# Editing a nanobody against a DUF2059 domain-containing protein

The target is a DUF2059 domain-containing protein from Oryzomonas.

Target sequence: MKNLLSLLLLSAALLASAVPSHADDTKNDRIAATRAYLKAVPPENMAKDLTTEILKTVPPEQQAMAAETLKKALDPKFLESVTLTAMPKHFTTDEIKALTKFYTSAEGSSIMKKFGAYMADIMPAVQSRIMSTLAP

Starting nanobody, numbered sequentially along the chain: QVQLVESGGGLVQAGGSLRLSCVVSGSDISFAIMGWYRQAPGKQRELVAAIDADGNTRYVDSVKGRFTISKDNAKKTVYLQMNSLKPEDTADYFCNLLRLFSREPTVWGQGTQVTVSS

Co-folded model of the target and the binder:
């Protein structure tokens, strides 16, 4: 089963290049930057885009049931809550601002919409390699 | 590699019952949507019943009240209890596994034949 959280973490990793280190940074500053991120990059847009992509692979007869499952799993309030906890815990204020800048750019927005398809190509290959390595 | 193996088909008189099983290997089913489809000769494959991760079920109208889909996550098995069978239920029955956060195609079993005689 693919993990929704790993899709969010991999999206953040696309901005890892050249983010400068910070001298000082408070938790309140990181929380404020995270709230600005969520306002600029609403989780409901990502949930909607991901749902559209997943449903393309679902047989028509099962699409209604799949859509209900996805609506529960990609609840925007849940995604917002997890982001508010995780971003200030792991990233600096300037790193969070860099994420906001990237994902509001044309390129970042486009990449976000395509990320599900990219991961669908990568994850089966990696999983297959891991399984063949673990089975001596 | 994910594999699905159906069993429990056979020849049965109208009014009788059969229980189909679909055993999944190579994947967990706890968060999957599972389905039973059937295909009669010369017809397109049609959904019969589906069950989601929470246990919610759906049925095609022609089988409501007669067929029950269920699953056992620990045994990685989905079932179709088929009661009050009719000759029109004669078909190959296939299960499928749908993993929503994968772009991989749904996985199908090889099928099991159900023949209902009058």

All structures and outcomes here are computed predictions, and none has been tested by experiment.

1. The first candidate carries F101Y in CDR3, where the binder's F101 lies against the target's hydrophobic I54, L70, A73 and L74. Predicted affinity is essentially unchanged, and the starting design remains the parent. Y101 finds no consistent partner, and binder L98 loses touch with target P59. A hydroxyl may be awkward in so nonpolar a patch, but the contacts do not explain why leaving the patch costs nothing.

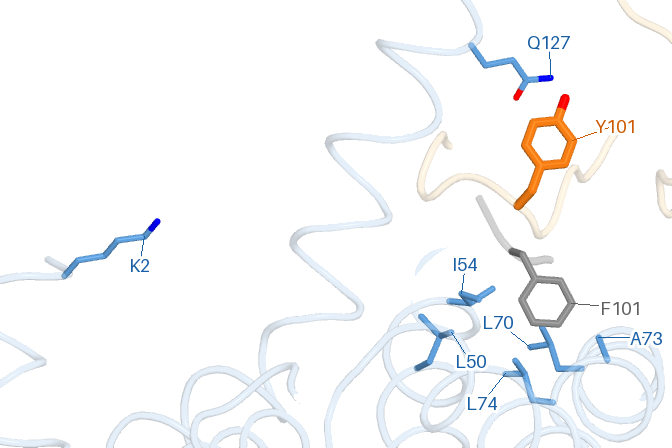
Binder edit F101Y with target I54, L70, A73 and L74; in the close-ups the old side chain is gray, the new one orange and the target's residues blue. The close-ups each come from a single predicted structure, whose polar contacts are dashed; a bond that most other predictions lack is treated as absent in the text.

2. The edit L98A shortens a CDR3 side chain that rests on target V58, P59 and Q62. The modelled interface improves, and this candidate becomes the parent. A98 only grazes V58, and binder L100 gives up target A66, but binder I33 now reaches target Q62, while binder Y37 and T106 form hydrogen bonds to target E61 and the backbone of T57, respectively. The leucine probably acted as a spacer, and its removal lets neighboring groups settle around the target's V58–P59 loop.

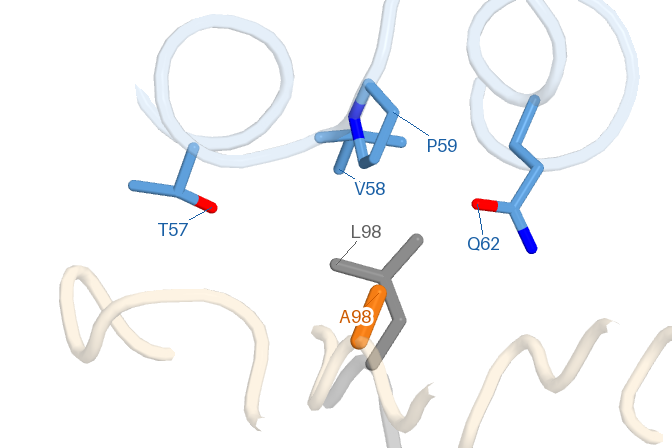
Binder edit L98A with target T57, V58, P59 and Q62.

3. F101Y is now made alongside A98, in a parent whose F101 contacts target L50, I54, L70, A73 and L74. The result is a predicted gain, and Y101 is carried forward. The tyrosine moves to target P124, while F31 in the binder's CDR1 picks up target L70. The two rings may share the surface better this way. Since the same edit was neutral in candidate 1, its value appears to depend on the rest of the loop.

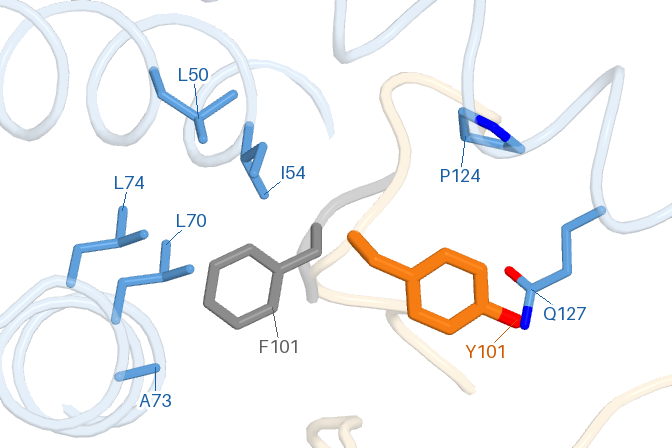
Binder edit F101Y with target L50, I54, L70, A73, L74 and P124.

4. This candidate combines F31I/L100N/R103K/T106P. In the parent, F31 touches target T69, L70 and A73, and L100 touches A66 and T69. Binder R103 lies along target A117 and A120 and forms salt bridges with E53 and D121, while binder T106 meets target P59 and hydrogen-bonds to the backbone of T57. The combination is computed to be strongly unfavorable, and the parent is kept. The nanobody can no longer be placed reliably on the target. Together the edits remove an aromatic ring, make a hydrophobic contact polar, shorten a charged side chain and take away hydrogen-bond donors, so no single one can be blamed.

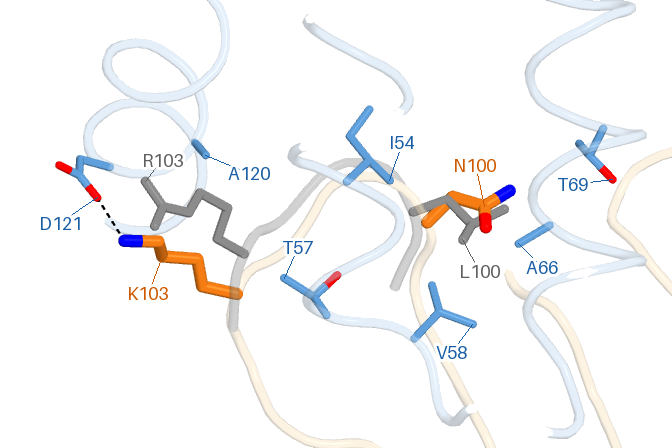
Binder edits R103K and L100N with target I54, T57, V58, A66, T69, A120 and D121.

5. N96T alters a residue at the base of CDR3 that hydrogen-bonds to target Q62. Predicted affinity decreases, and N96 stays. Threonine preserves the bond, but binder Y37 no longer nestles against Q62, and binder F31 and A98 lose target L70 and V58, respectively. The shorter, branched side chain may satisfy Q62 only in a geometry that suits its neighbors less well.

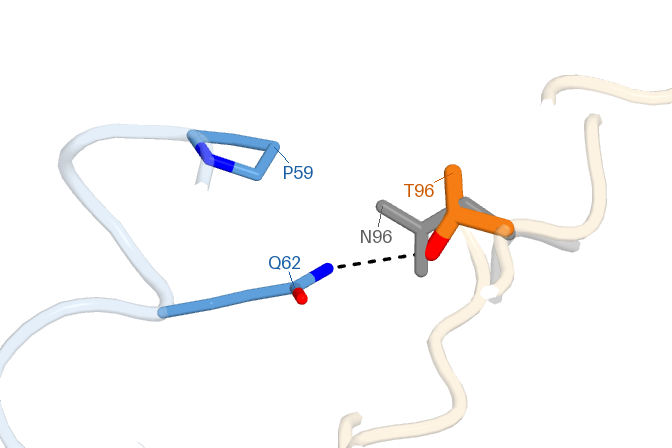
Binder edit N96T with target P59 and Q62.

6. In CDR2, D52S replaces an aspartate that sits against target M65. The modelled interface is about as good as before, so the parent stands. Serine keeps the M65 contact, and binder R58 and R103 add hydrogen bonds to the target backbone at E61 and A117, without net benefit. Methionine offers no charge to pair with, which may be why the carboxylate is dispensable.

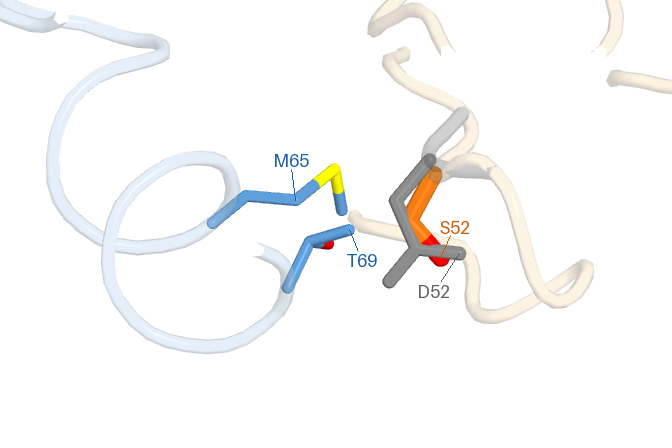
Binder edit D52S with target M65 and T69.

7. E104K reverses the charge of a CDR3 residue that only brushes target T57. The edit is computed to be neutral and is not retained. Lysine brushes T57 just as lightly. In this loop arrangement, neither charge seems to have a partner within reach.

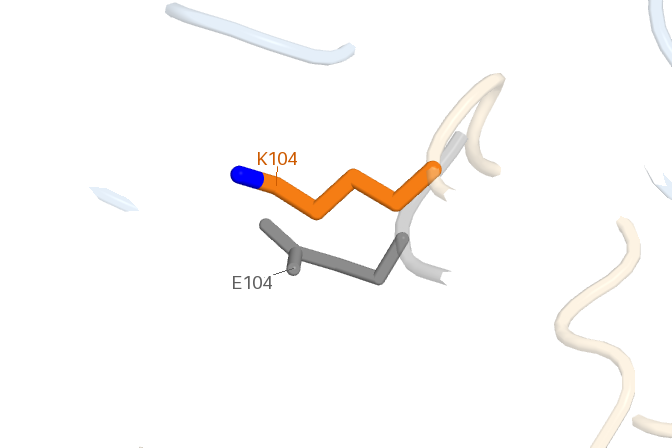
Binder edit E104K, with no target residue near enough to be drawn.

8. S102Y puts a large ring in CDR3 where serine touches target P124. There is no appreciable predicted gain or loss, and the parent is unchanged. Y102 spreads over target L50, E53, G116, A117 and A120 and hydrogen-bonds to the A117 backbone. Meanwhile binder F31 releases target L70 and binder A98 releases V58, so the new contacts may simply be traded for old ones.

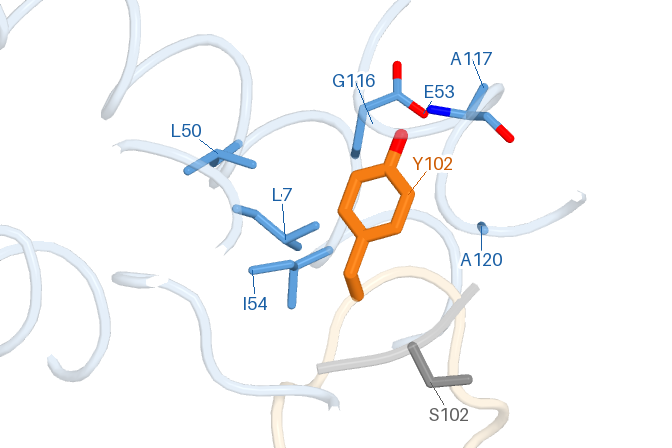
Binder edit S102Y with target L50, E53, I54, G116, A117 and A120.

9. The edit L100Y enlarges the CDR3 leucine that contacts target A66 and T69. Predicted affinity decreases sharply, and leucine is retained. No dependable binding arrangement emerges, so there are no new contacts to inspect. A plausible reading is that leucine fits a confined, largely nonpolar site that cannot take a rigid ring tipped with a hydroxyl.

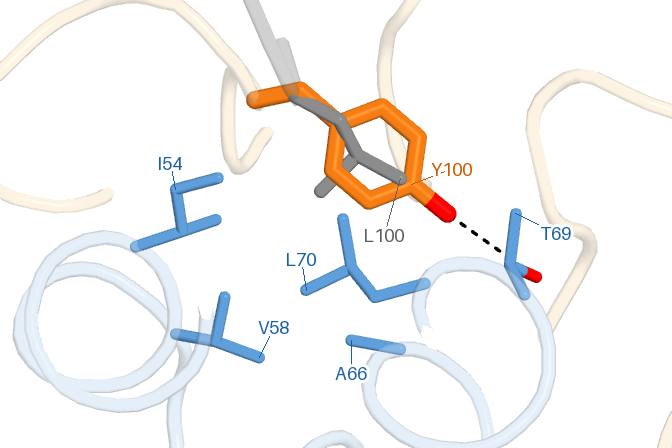
Binder edit L100Y with target I54, V58, A66, T69 and L70.

10. R99Y changes the adjacent CDR3 residue, which has only a glancing contact with target I54. The modelled interface deteriorates, and the edit is dropped. Tyrosine merely skims target I54 and V58, while binder F31 loses target L70. That contact also vanished in candidate 8 without penalty, so the contacts alone do not account for the result.

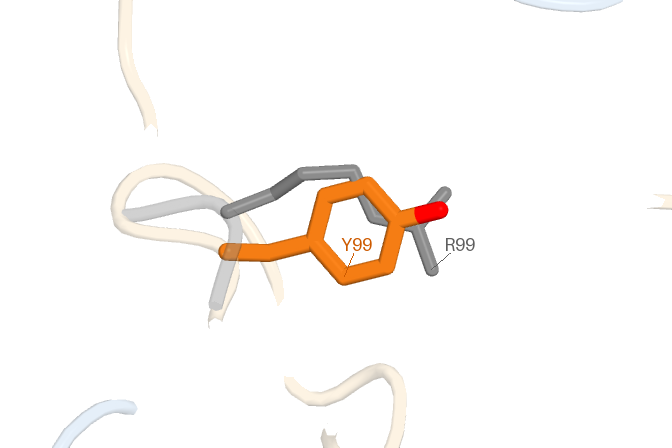
Binder edit R99Y, with no target residue near enough to be drawn.

11. T57F replaces the binder's own T57, a CDR2 residue at the fringe of target M65. Predicted affinity holds level, and the parent stays. The phenylalanine is just as marginal to M65, suggesting that added hydrophobic area does little where it cannot be buried against the target.

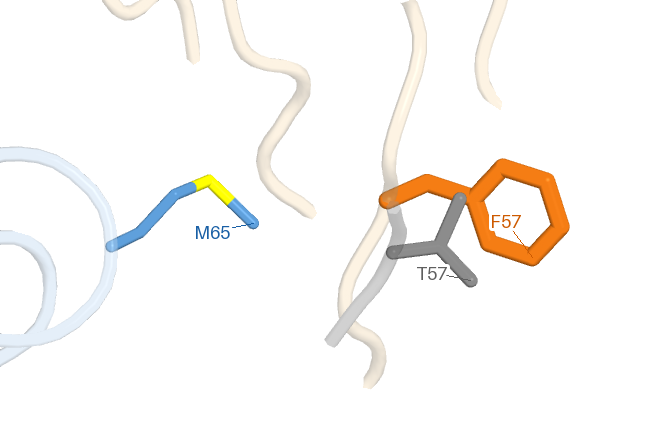
Binder edit T57F with target M65.

12. L100E introduces a charge at the binder leucine resting on target A66 and T69. A large predicted loss follows, and the parent again keeps L100. The model finds no trustworthy placement for this nanobody. Burying a carboxylate at a largely nonpolar site would cost its hydration with little in return. Taken with L100Y and the L100N in candidate 4, this suggests that the site prefers a nonpolar side chain of about leucine's size.

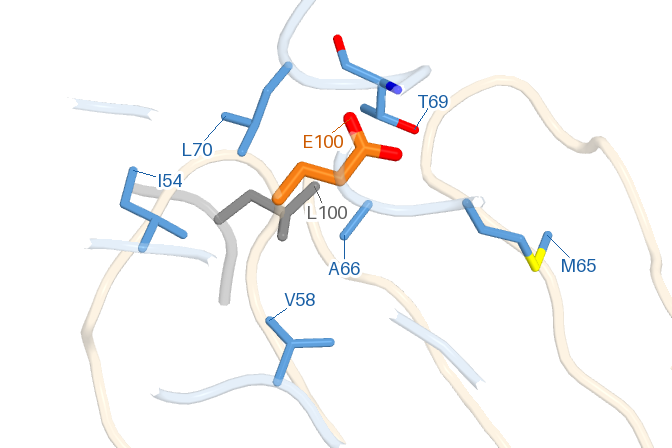
Binder edit L100E, overlaid on the parent's pose, with target I54, V58, M65, A66, T69 and L70.

13. Y101F/S102Y/R103K/E104K rewrites the tip of CDR3. In the parent, Y101 and S102 both touch target P124, R103 lies along target A117 and A120 with salt bridges to E53 and D121, and E104 grazes target T57. The set is computed to be favorable and becomes the parent. The loop's contacts are redistributed: F101 covers target G116, A117 and A120, and Y102 meets target L50, E53, K113 and K114. Binder K103 is left at the edge of target T57, while binder K104 takes over the D121 salt bridge, touches A117 and hydrogen-bonds to T57 through its own backbone. The small glycine and alanines plausibly give the phenyl ring a flat helical face to lie on. S102Y and E104K were each neutral alone, so the edits may cooperate, but none can be credited individually.

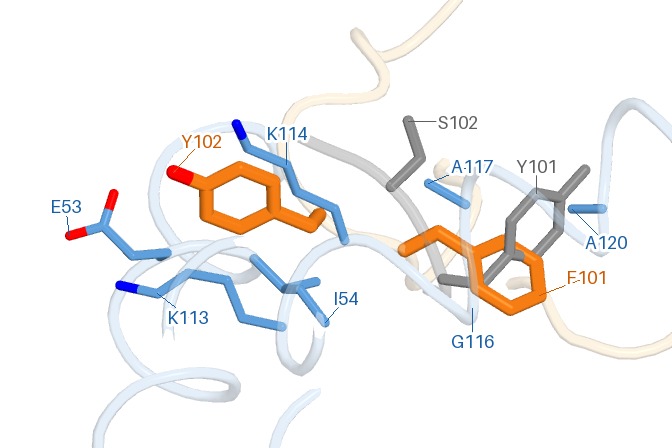
Binder edits S102Y and Y101F, with the previous binder overlaid on the new pose, beside target E53, I54, K113, K114, G116, A117 and A120.

14. I51F enlarges a CDR2 residue that scarcely reaches target M65. The modelled interface deteriorates markedly, and I51 is kept. F51 is no better engaged with M65. Binder Y102 gains target G116 and A117, and binder T106 bonds backbone to backbone with target T57, but binder F31, A98 and L100 lose target A73, V58 and L70, respectively. This position usually points into a nanobody's core, so the ring may disturb the support for the binding loops.

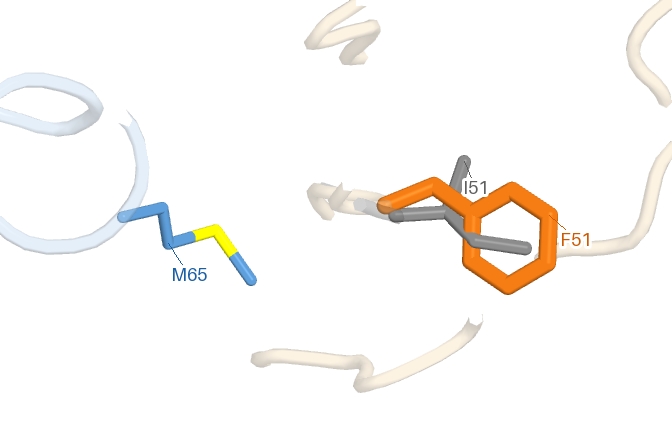
Binder edit I51F, with the parent overlaid on the new pose, beside target M65.

15. F101Y is made in the rewritten loop, where F101 lies on target G116, A117 and A120. Predicted affinity decreases steeply, and phenylalanine stays. Y101 leaves that helix and touches N3, near the target's amino terminus. Binder Y102 shifts from target K113 and K114 to G116 and A117, and binder K103 replaces K104 against A117. The hydroxyl may be poorly accommodated on this face, forcing the loop to rearrange. The same edit has been neutral, favorable and strongly unfavorable in the predictions, so its effect seems to be set by the surrounding loop.

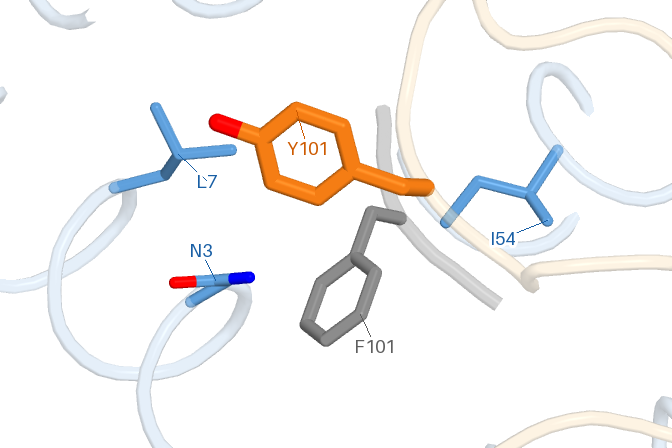
Binder edit F101Y, with the parent overlaid on the new pose, beside target N3, L7 and I54.

The best design is candidate 13, which differs from the start by L98A/S102Y/R103K/E104K, with position 101 back at phenylalanine. It shows a large predicted gain over the starting nanobody, although its interface is modelled with only moderate confidence.

Final sequence: QVQLVESGGGLVQAGGSLRLSCVVSGSDISFAIMGWYRQAPGKQRELVAAIDADGNTRYVDSVKGRFTISKDNAKKTVYLQMNSLKPEDTADYFCNLARLFYKKPTVWGQGTQVTVSS

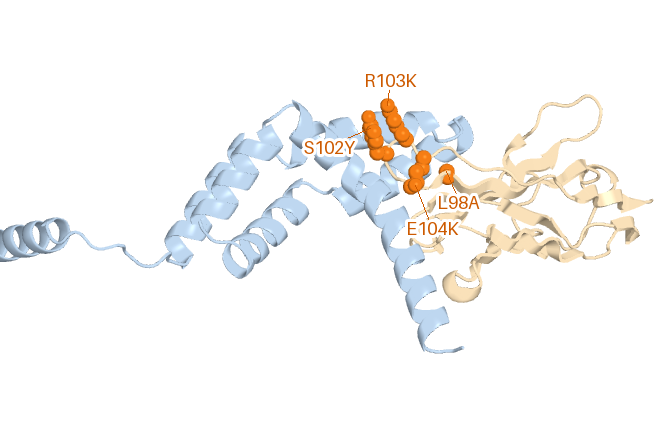
The final complex, with the target pale blue, the binder pale orange and the side chains that differ from the start as orange spheres.

For this target, the predictions favor a binder whose CDR3 sets a leucine at position 100 among target I54, A66, T69 and L70, a small residue at 98 beside target V58, and an asparagine at 96 bonded to target Q62. At the loop tip they favor, as a set, F101 on the target's G116–A120 face, Y102 between target L50 and K114, and lysines at 103 and 104, the latter paired with target D121.

Supporting contacts, not tested individually, include binder F31 on target T69 and A73, binder I33 and A50 on target M65, and binder T106 and W108 on target P59. Polar support comes from binder Y37 with target E61 and Q62, and from salt bridges joining binder D54 to target K72 and binder R58 to target E68. Binder positions 52 and 57 appear tolerant. The predictions disfavor charge or an aromatic ring at 100, extra bulk at 51 or 98, threonine at 96, tyrosine at 99, and tyrosine at 101 once the loop tip has its final sequence.